Designing a minibinder against endoribonuclease YbeY

This site on endoribonuclease YbeY, from a bacterium of the candidate phyla, mixes aliphatic and aromatic side chains with basic and acidic ones. A binder has to cover the nonpolar surface while leaving the charged groups either solvated or paired. All structures here were modeled, so read every effect on binding as a prediction rather than a measurement.

Target sequence: MVAVNNLSGLTVDKALIKKIAEVVLKSEKKISQDISIVLVDANKMKDLNQRYRRKNRLTDVLTFPELDIVVCPQAVKNNAKAAKATFKAELARVVIHGILHFLDYDHEAGEKEAEKMRAKEDRYFRNIVFNNK

Starting 66-residue minibinder: MSEKQRQVETYADLLKYAGNPGAYSEKGYRKRKRKLKKLAKEEGMEVEFDDEDDEDDEEEELLLLR

Here is the predicted structure of the unmutated complex.
Amino acid sequence: MVAVNNLSGLTVDKALIKKIAEVVLKSEKKISQDISIVLVDANKMKDLNQRYRRKNRLTDVLTFPELDIVVCPQAVKNNAKAAKATFKAELARVVIHGILHFLDYDHEAGEKEAEKMRAKEDRYFRNIVFNNK
Amino acid sequence: MSEKQRQVETYADLLKYAGNPGAYSEKGYRKRKRKLKKLAKEEGMEVEFDDEDDEDDEEEELLLLR
């Protein structure tokens, strides 16, 4: 079960986020996972990142293992602009990354595990962008 | 403070924030409070919410499942 809750104050396609998360979970054989993705504004994300990660800066995604994934659409928008990508494309990348991180793919990772995660992210991204036509 | 302890404190604030404008269903909110309190106990911490009545409801629910 994937729940998406938008507290960010920005209009965001929640159905797209839910679909992306469900595609990744199904392919990872984790569709029974109970996952919540909470969208927050920039001030709230900066506060969460400072308290949890001790980083006094904005981030686009923050994962609470076993609990929730938090996404900041404003940060995603900023990062999309910097990468010369669309908001929708960058949002998909962030959601894919957040789900894989939530499933603990990046914990205790060596170089090989990091490469596997990047390869999975790229594969999911291409499939999702291609299939949303 | 350890990373797990910071997780507990930070998530408690998030849950109060997200639950207080009602971003979760009632069942989803109670489930996350229960998970958080379990993690807090494992870290030697306590977390409190203004709506503590949910703990009584959760204990009663568990008894009914027996």

At the start, the binder's first helix laid Gln7, Thr10, Tyr11 and Leu14 across the target's Leu48, Tyr52, Phe64 and Leu67. Its second helix brought Lys31 and Arg32 to the target's Asp34, and Lys35 and Leu39 to Leu67. Each mutant was built on the best design so far, and all mutations were in the binder.

The first mutant, L14F/P21R, made predicted binding much stronger. Leu14, in the first helix, had touched the target's Leu48 and Phe64. Phenylalanine kept Leu48 and exchanged Phe64 for the strand residues Val38, Asp68 and Val70, suggesting that the ring filled space leucine could not. Arg21 reached the target's Leu7, where proline had made no lasting contact. Both mutations were carried forward, with their shares of the gain unresolved.

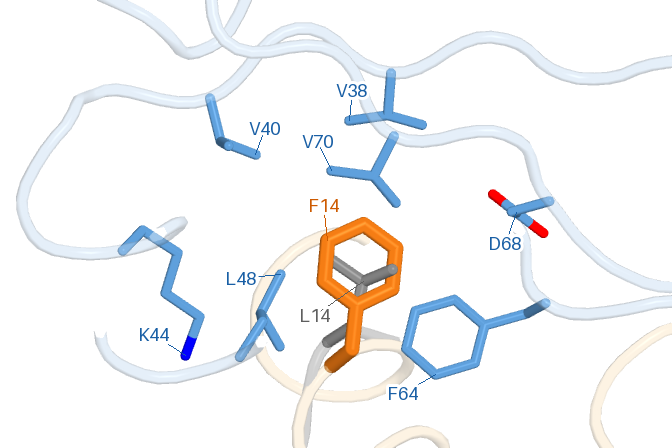
L14F is shown with the old side chain in gray, the new one in orange, and target residues including Val38, Leu48, Phe64 and Val70 in blue. In every panel, a dashed line is a polar contact in that particular model; the text goes by what most predictions agree on, which may be fewer bonds.

With Q7M, computed binding went up. Gln7 in the first helix had rested against the target's Tyr52, whereas methionine lay against both Tyr52 and Phe64. A flexible, nonpolar side chain probably suited these aromatic rings better than an amide, which is costly to remove from water. Met7 was kept.

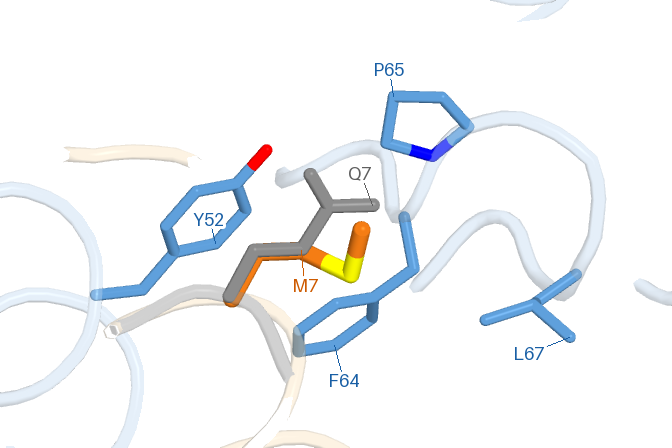
Q7M is shown beside the target's Tyr52, Phe64, Pro65 and Leu67.

E3D/M7A/Y17M was predicted to bind worse than the best design so far. The shorter Asp3 lost the salt bridge to the target's Arg53 and only grazed Tyr52, while Ala7 fell short of Phe64. Met17 met the target's Lys44 just as tyrosine had. Lost reach at position 3 or 7 is the likely explanation, though this mutant could not separate them.

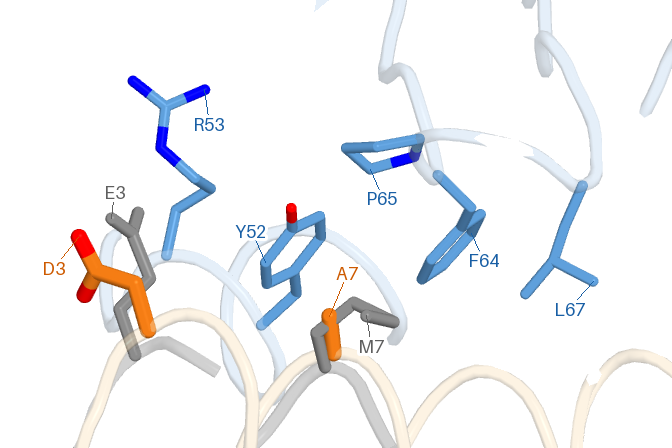
M7A and E3D are shown with the target's Tyr52, Arg53 and Phe64.

Predicted binding was weaker for Y24L/K31L. Tyr24, in the loop between the binder's helices, had leaned on the target's Asp68 and hydrogen-bonded to it, but leucine merely brushed Ser36. In the second helix, Leu31 gave up the salt bridge to the target's Asp34. Both carboxylates lost a polar partner, leaving it unclear which loss mattered.

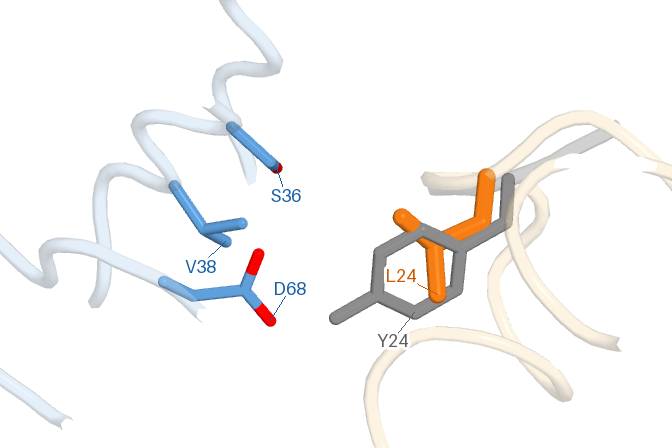
Y24L is shown near the target's Ser36, Val38 and Asp68.

R21E/L36V left computed binding about the same and was not kept. Glu21 lay against the target's Leu7 as arginine had, which suggests that this contact depended on the side chain's methylene groups more than on its charge. Position 36 in the second helix hardly reached the target's Leu67 as either leucine or valine.

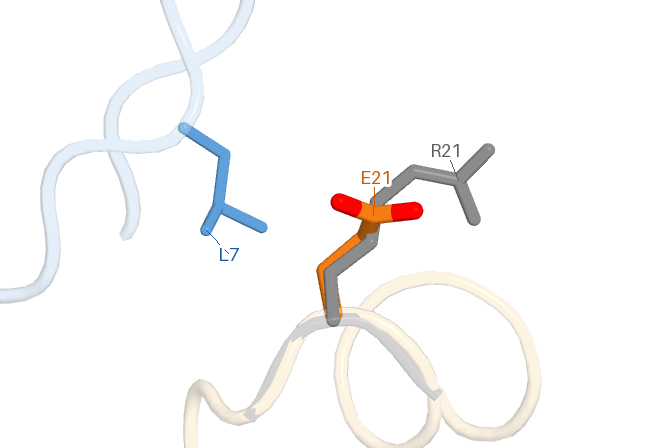
R21E is shown next to the target's Leu7.

With D13E/F14L/L39F, computed binding went down. Back as leucine, position 14 regained the target's Phe64 but let go of Val38, Val40 and Asp68. Glu13 moved its salt bridge from the target's Arg51 to Lys44, and Phe39 stayed on Leu67. Poorer coverage of the target's strands is a plausible cause, although the other mutations may have contributed.

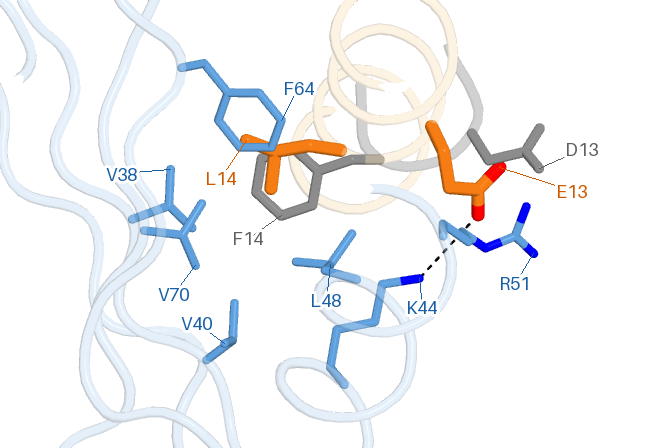
F14L and D13E are shown among the target's Val38, Val40, Lys44, Leu48 and Arg51.

The mutant M7S/D13G/R21K had weaker predicted binding. Ser7 touched the target's Tyr52 but no longer Phe64, and Gly13 lost both the packing and the salt bridge that aspartate had made with Arg51. Lys21 preserved the contact with the target's Leu7. Besides removing contacts, serine and especially glycine tend to destabilize helices, which may have added to the cost.

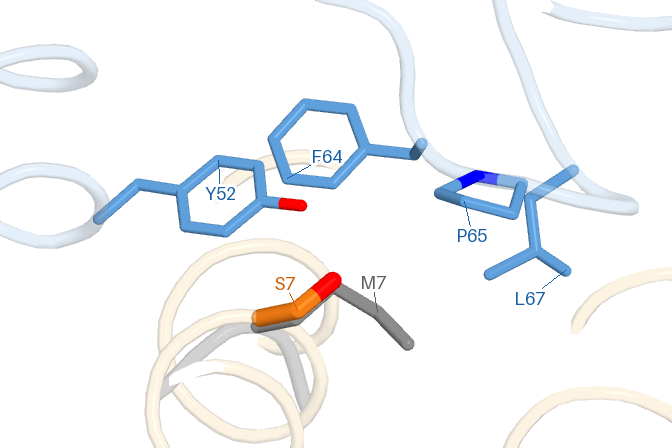
M7S is shown with the target's Tyr52, Phe64, Pro65 and Leu67.

D13R/Y24D/L39F was predicted to bind much worse. Arg13 put a positive charge beside the target's Arg51, where there had been a salt bridge, and Asp24 lost tyrosine's hold on the target's Asp68. Phe39 shifted from the target's Leu67 to Glu66, and the binder's Lys35 also came off Leu67. Charge repulsion on top of lost contacts could account for the size of the drop.

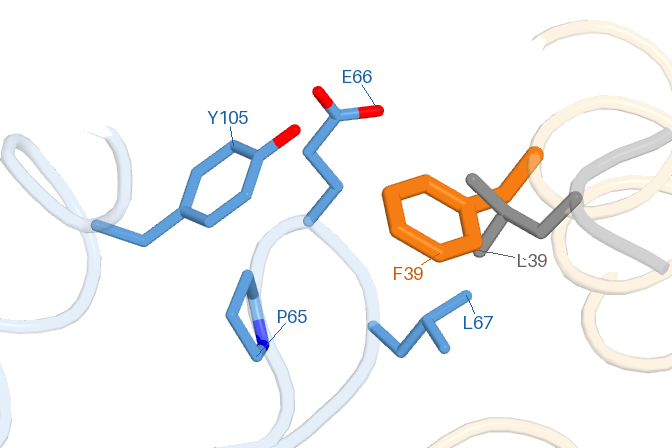
L39F is shown near the target's Pro65, Glu66, Leu67 and Tyr105.

For Y11I/A23L, computed binding went down. Ile11, in the first helix, still met the target's Phe64 and Leu67 but neither touched nor hydrogen-bonded to Asp68. In the loop, Leu23 added contacts with the target's Leu7 and Val38 while losing the backbone hydrogen bond to Asn5. The binder's Met7 also slipped off Phe64, so the new nonpolar contacts apparently failed to repay a disturbed fit.

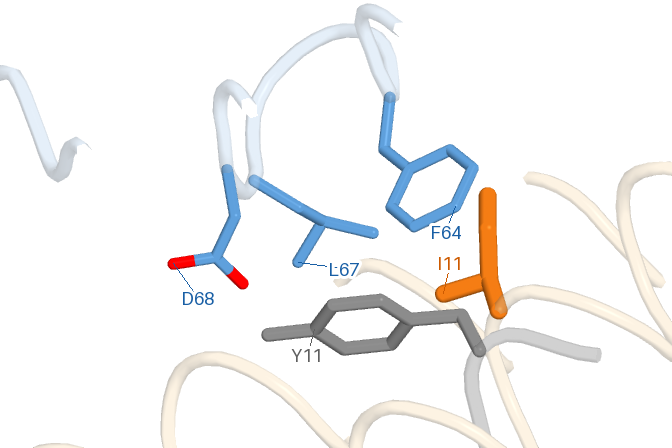
Y11I is shown against the target's Phe64, Leu67 and Asp68.

F14L/A23Q gave weaker predicted binding. Leu14 again traded the target's Val38, Val40 and Asp68 for Phe64. Gln23 stayed against the target's Asn5 but without alanine's backbone hydrogen bond. Both returns to leucine were consistent with a preference for the ring at position 14, although each came with other mutations.

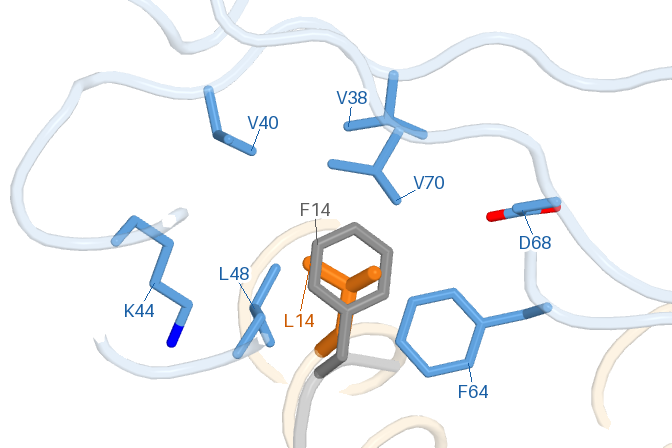
F14L is shown among the target's Val38, Val40, Leu48, Phe64 and Val70.

After M7I/K31F, computed binding went down sharply. Ile7 missed the target's Phe64, and Phe31 abandoned the salt bridge to Asp34 for a glancing contact with Glu66. The binder's Glu3 also came away from the target's Tyr52 and Arg53. A stiff, branched side chain at position 7 may have unsettled the first helix, though the bulky Phe31 could share the blame.

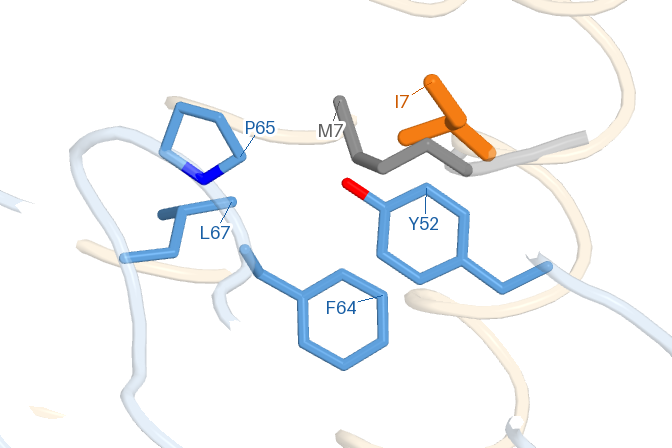
M7I is shown beside the target's Tyr52, Phe64, Pro65 and Leu67.

Y11F/Y17F made little difference to predicted binding, and the tyrosines stayed. Phe11 could not hydrogen-bond to the target's Asp68, yet its ring still covered Phe64, Leu67 and Asp68. Phe17 remained on the target's Lys44. Both hydroxyls therefore seemed dispensable, and the comparison with isoleucine hints that the ring was the useful part of Tyr11.

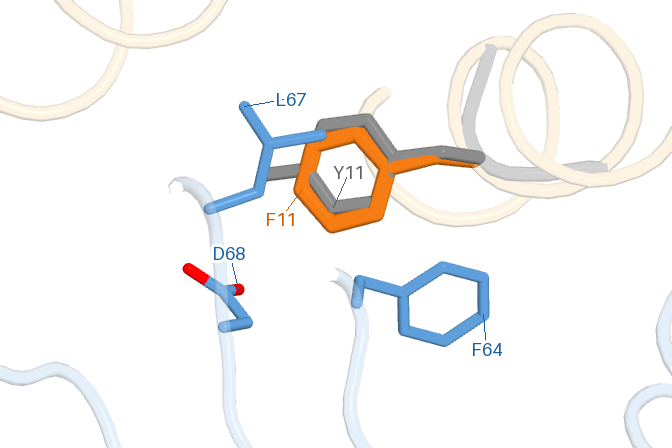
Y11F is shown against the target's Phe64, Leu67 and Asp68.

Y17E/L39M was predicted to bind about as well as the best design so far and was set aside. Glu17 replaced packing against the target's Lys44 with a salt bridge to it, perhaps an even exchange. Met39 reached the target's Glu66 as well as Leu67, without evident benefit.

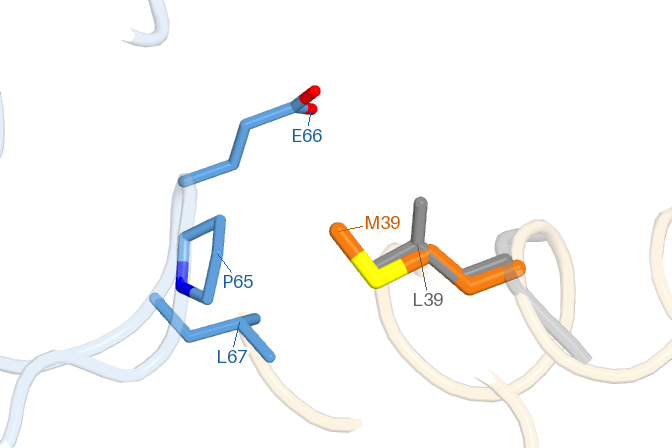
L39M is shown near the target's Pro65, Glu66 and Leu67.

With E3L, computed binding held roughly level, and glutamate was retained. Near the start of the first helix, leucine still lay against the target's Tyr52 but could not pair with Arg53. That salt bridge was apparently worth little, which makes its loss an unlikely sole cause of the earlier declines.

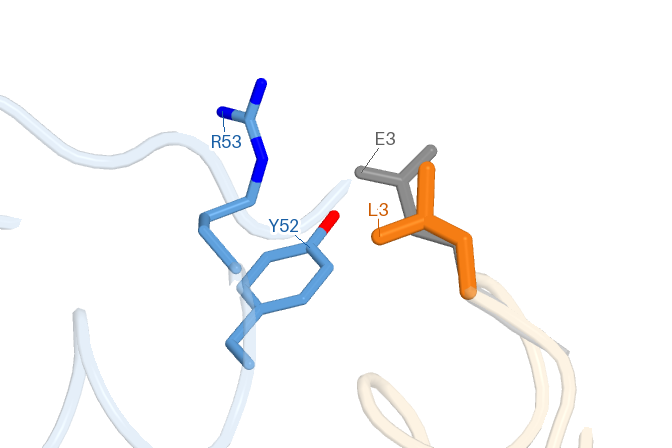
E3L is shown with the target's Tyr52 and Arg53.

A12F/K31I/K38R made predicted binding stronger, and all three mutations were kept. In the second helix, Arg38 formed a salt bridge with the target's Glu66, where lysine had found no regular partner, and the binder's Arg32 gained a hydrogen bond to the backbone of the target's Leu67. Ile31 lost the salt bridge to the target's Asp34, while position 12 stayed clear of the interface. The longer reach of arginine is a plausible source of the gain, but it was not tested alone.

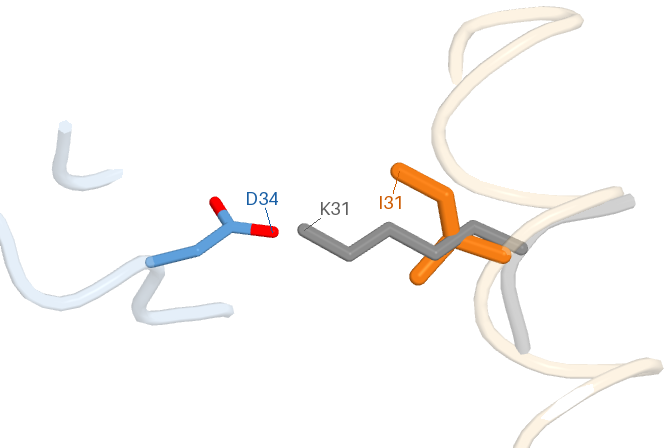
K31I is shown with the target's Asp34.

The mutant E3H/R6E/Y11D was predicted to bind much worse. Asp11 hydrogen-bonded to the target's Tyr52 but left Phe64 and Asp68, and the binder's Met7 and Thr10 lost Phe64 too. His3 and Glu6 engaged the target's Arg54 through a hydrogen bond and a salt bridge, respectively, ending the like-charge pairing of Arg6. These polar gains probably could not offset replacing a ring with a carboxylate on a nonpolar patch.

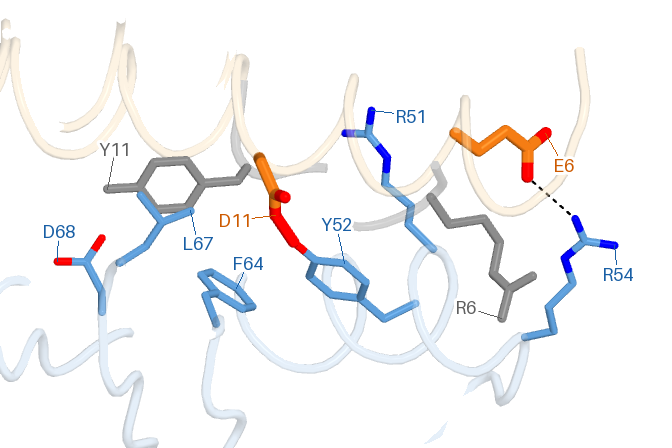
Y11D and R6E are shown among the target's Tyr52, Arg54, Phe64, Leu67 and Asp68.

S2T/L39I left computed binding essentially unchanged and was not adopted. Position 2, just before the first helix, made no lasting contact as serine or threonine. Ile39 kept the target's Leu67 and added Glu66, so either aliphatic side chain seemed to serve.

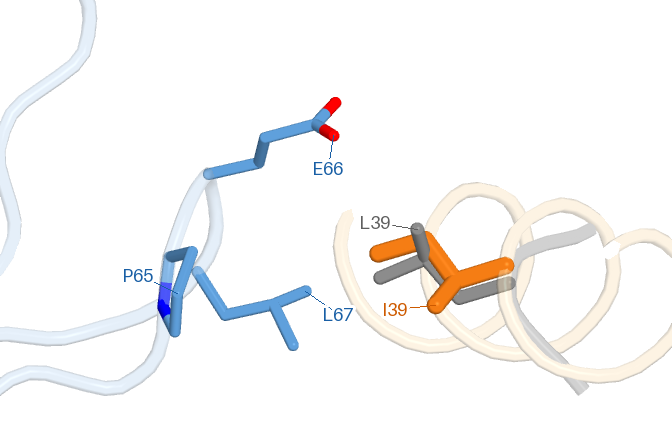
L39I is shown near the target's Pro65, Glu66 and Leu67.

The best design overall carried Q7M/A12F/L14F/P21R/K31I/K38R. It was predicted to bind much better than the starting minibinder, and its interface was modeled with confidence.

Final sequence: MSEKQRMVETYFDFLKYAGNRGAYSEKGYRIRKRKLKRLAKEEGMEVEFDDEDDEDDEEEELLLLR

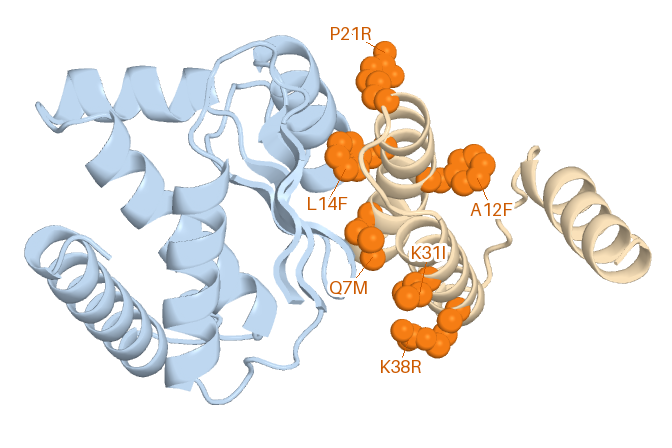
The final complex is shown with the target in pale blue, the binder in pale orange, and the side chains that differ from the start as orange spheres.

For this target, the predictions favored a first helix that covers the nonpolar patch with long or aromatic side chains. That meant methionine at binder position 7 against the target's Tyr52 and Phe64, tyrosine or phenylalanine at 11 over Phe64, Leu67 and Asp68, and phenylalanine at 14 against Val38, Val40, Leu48 and Val70. The binder's Thr10 also sat on this patch but was never varied. Around it, the favored design had aspartate at 13 for the target's Arg51, alanine at 23 by Asn5, tyrosine at 24 for Asp68, and arginine at 38 for Glu66.

Binder positions 3, 17, 21 and 39 tolerated some substitution, and the salt bridge from position 31 appeared expendable. The predictions argued against small or beta-branched residues at 7, loss of the ring at 11, 14 or 24, larger residues at 23, and especially a negative charge at 11 or a positive one at 13. Most of these preferences were inferred from combined mutations, and only the gain from Met7 was isolated.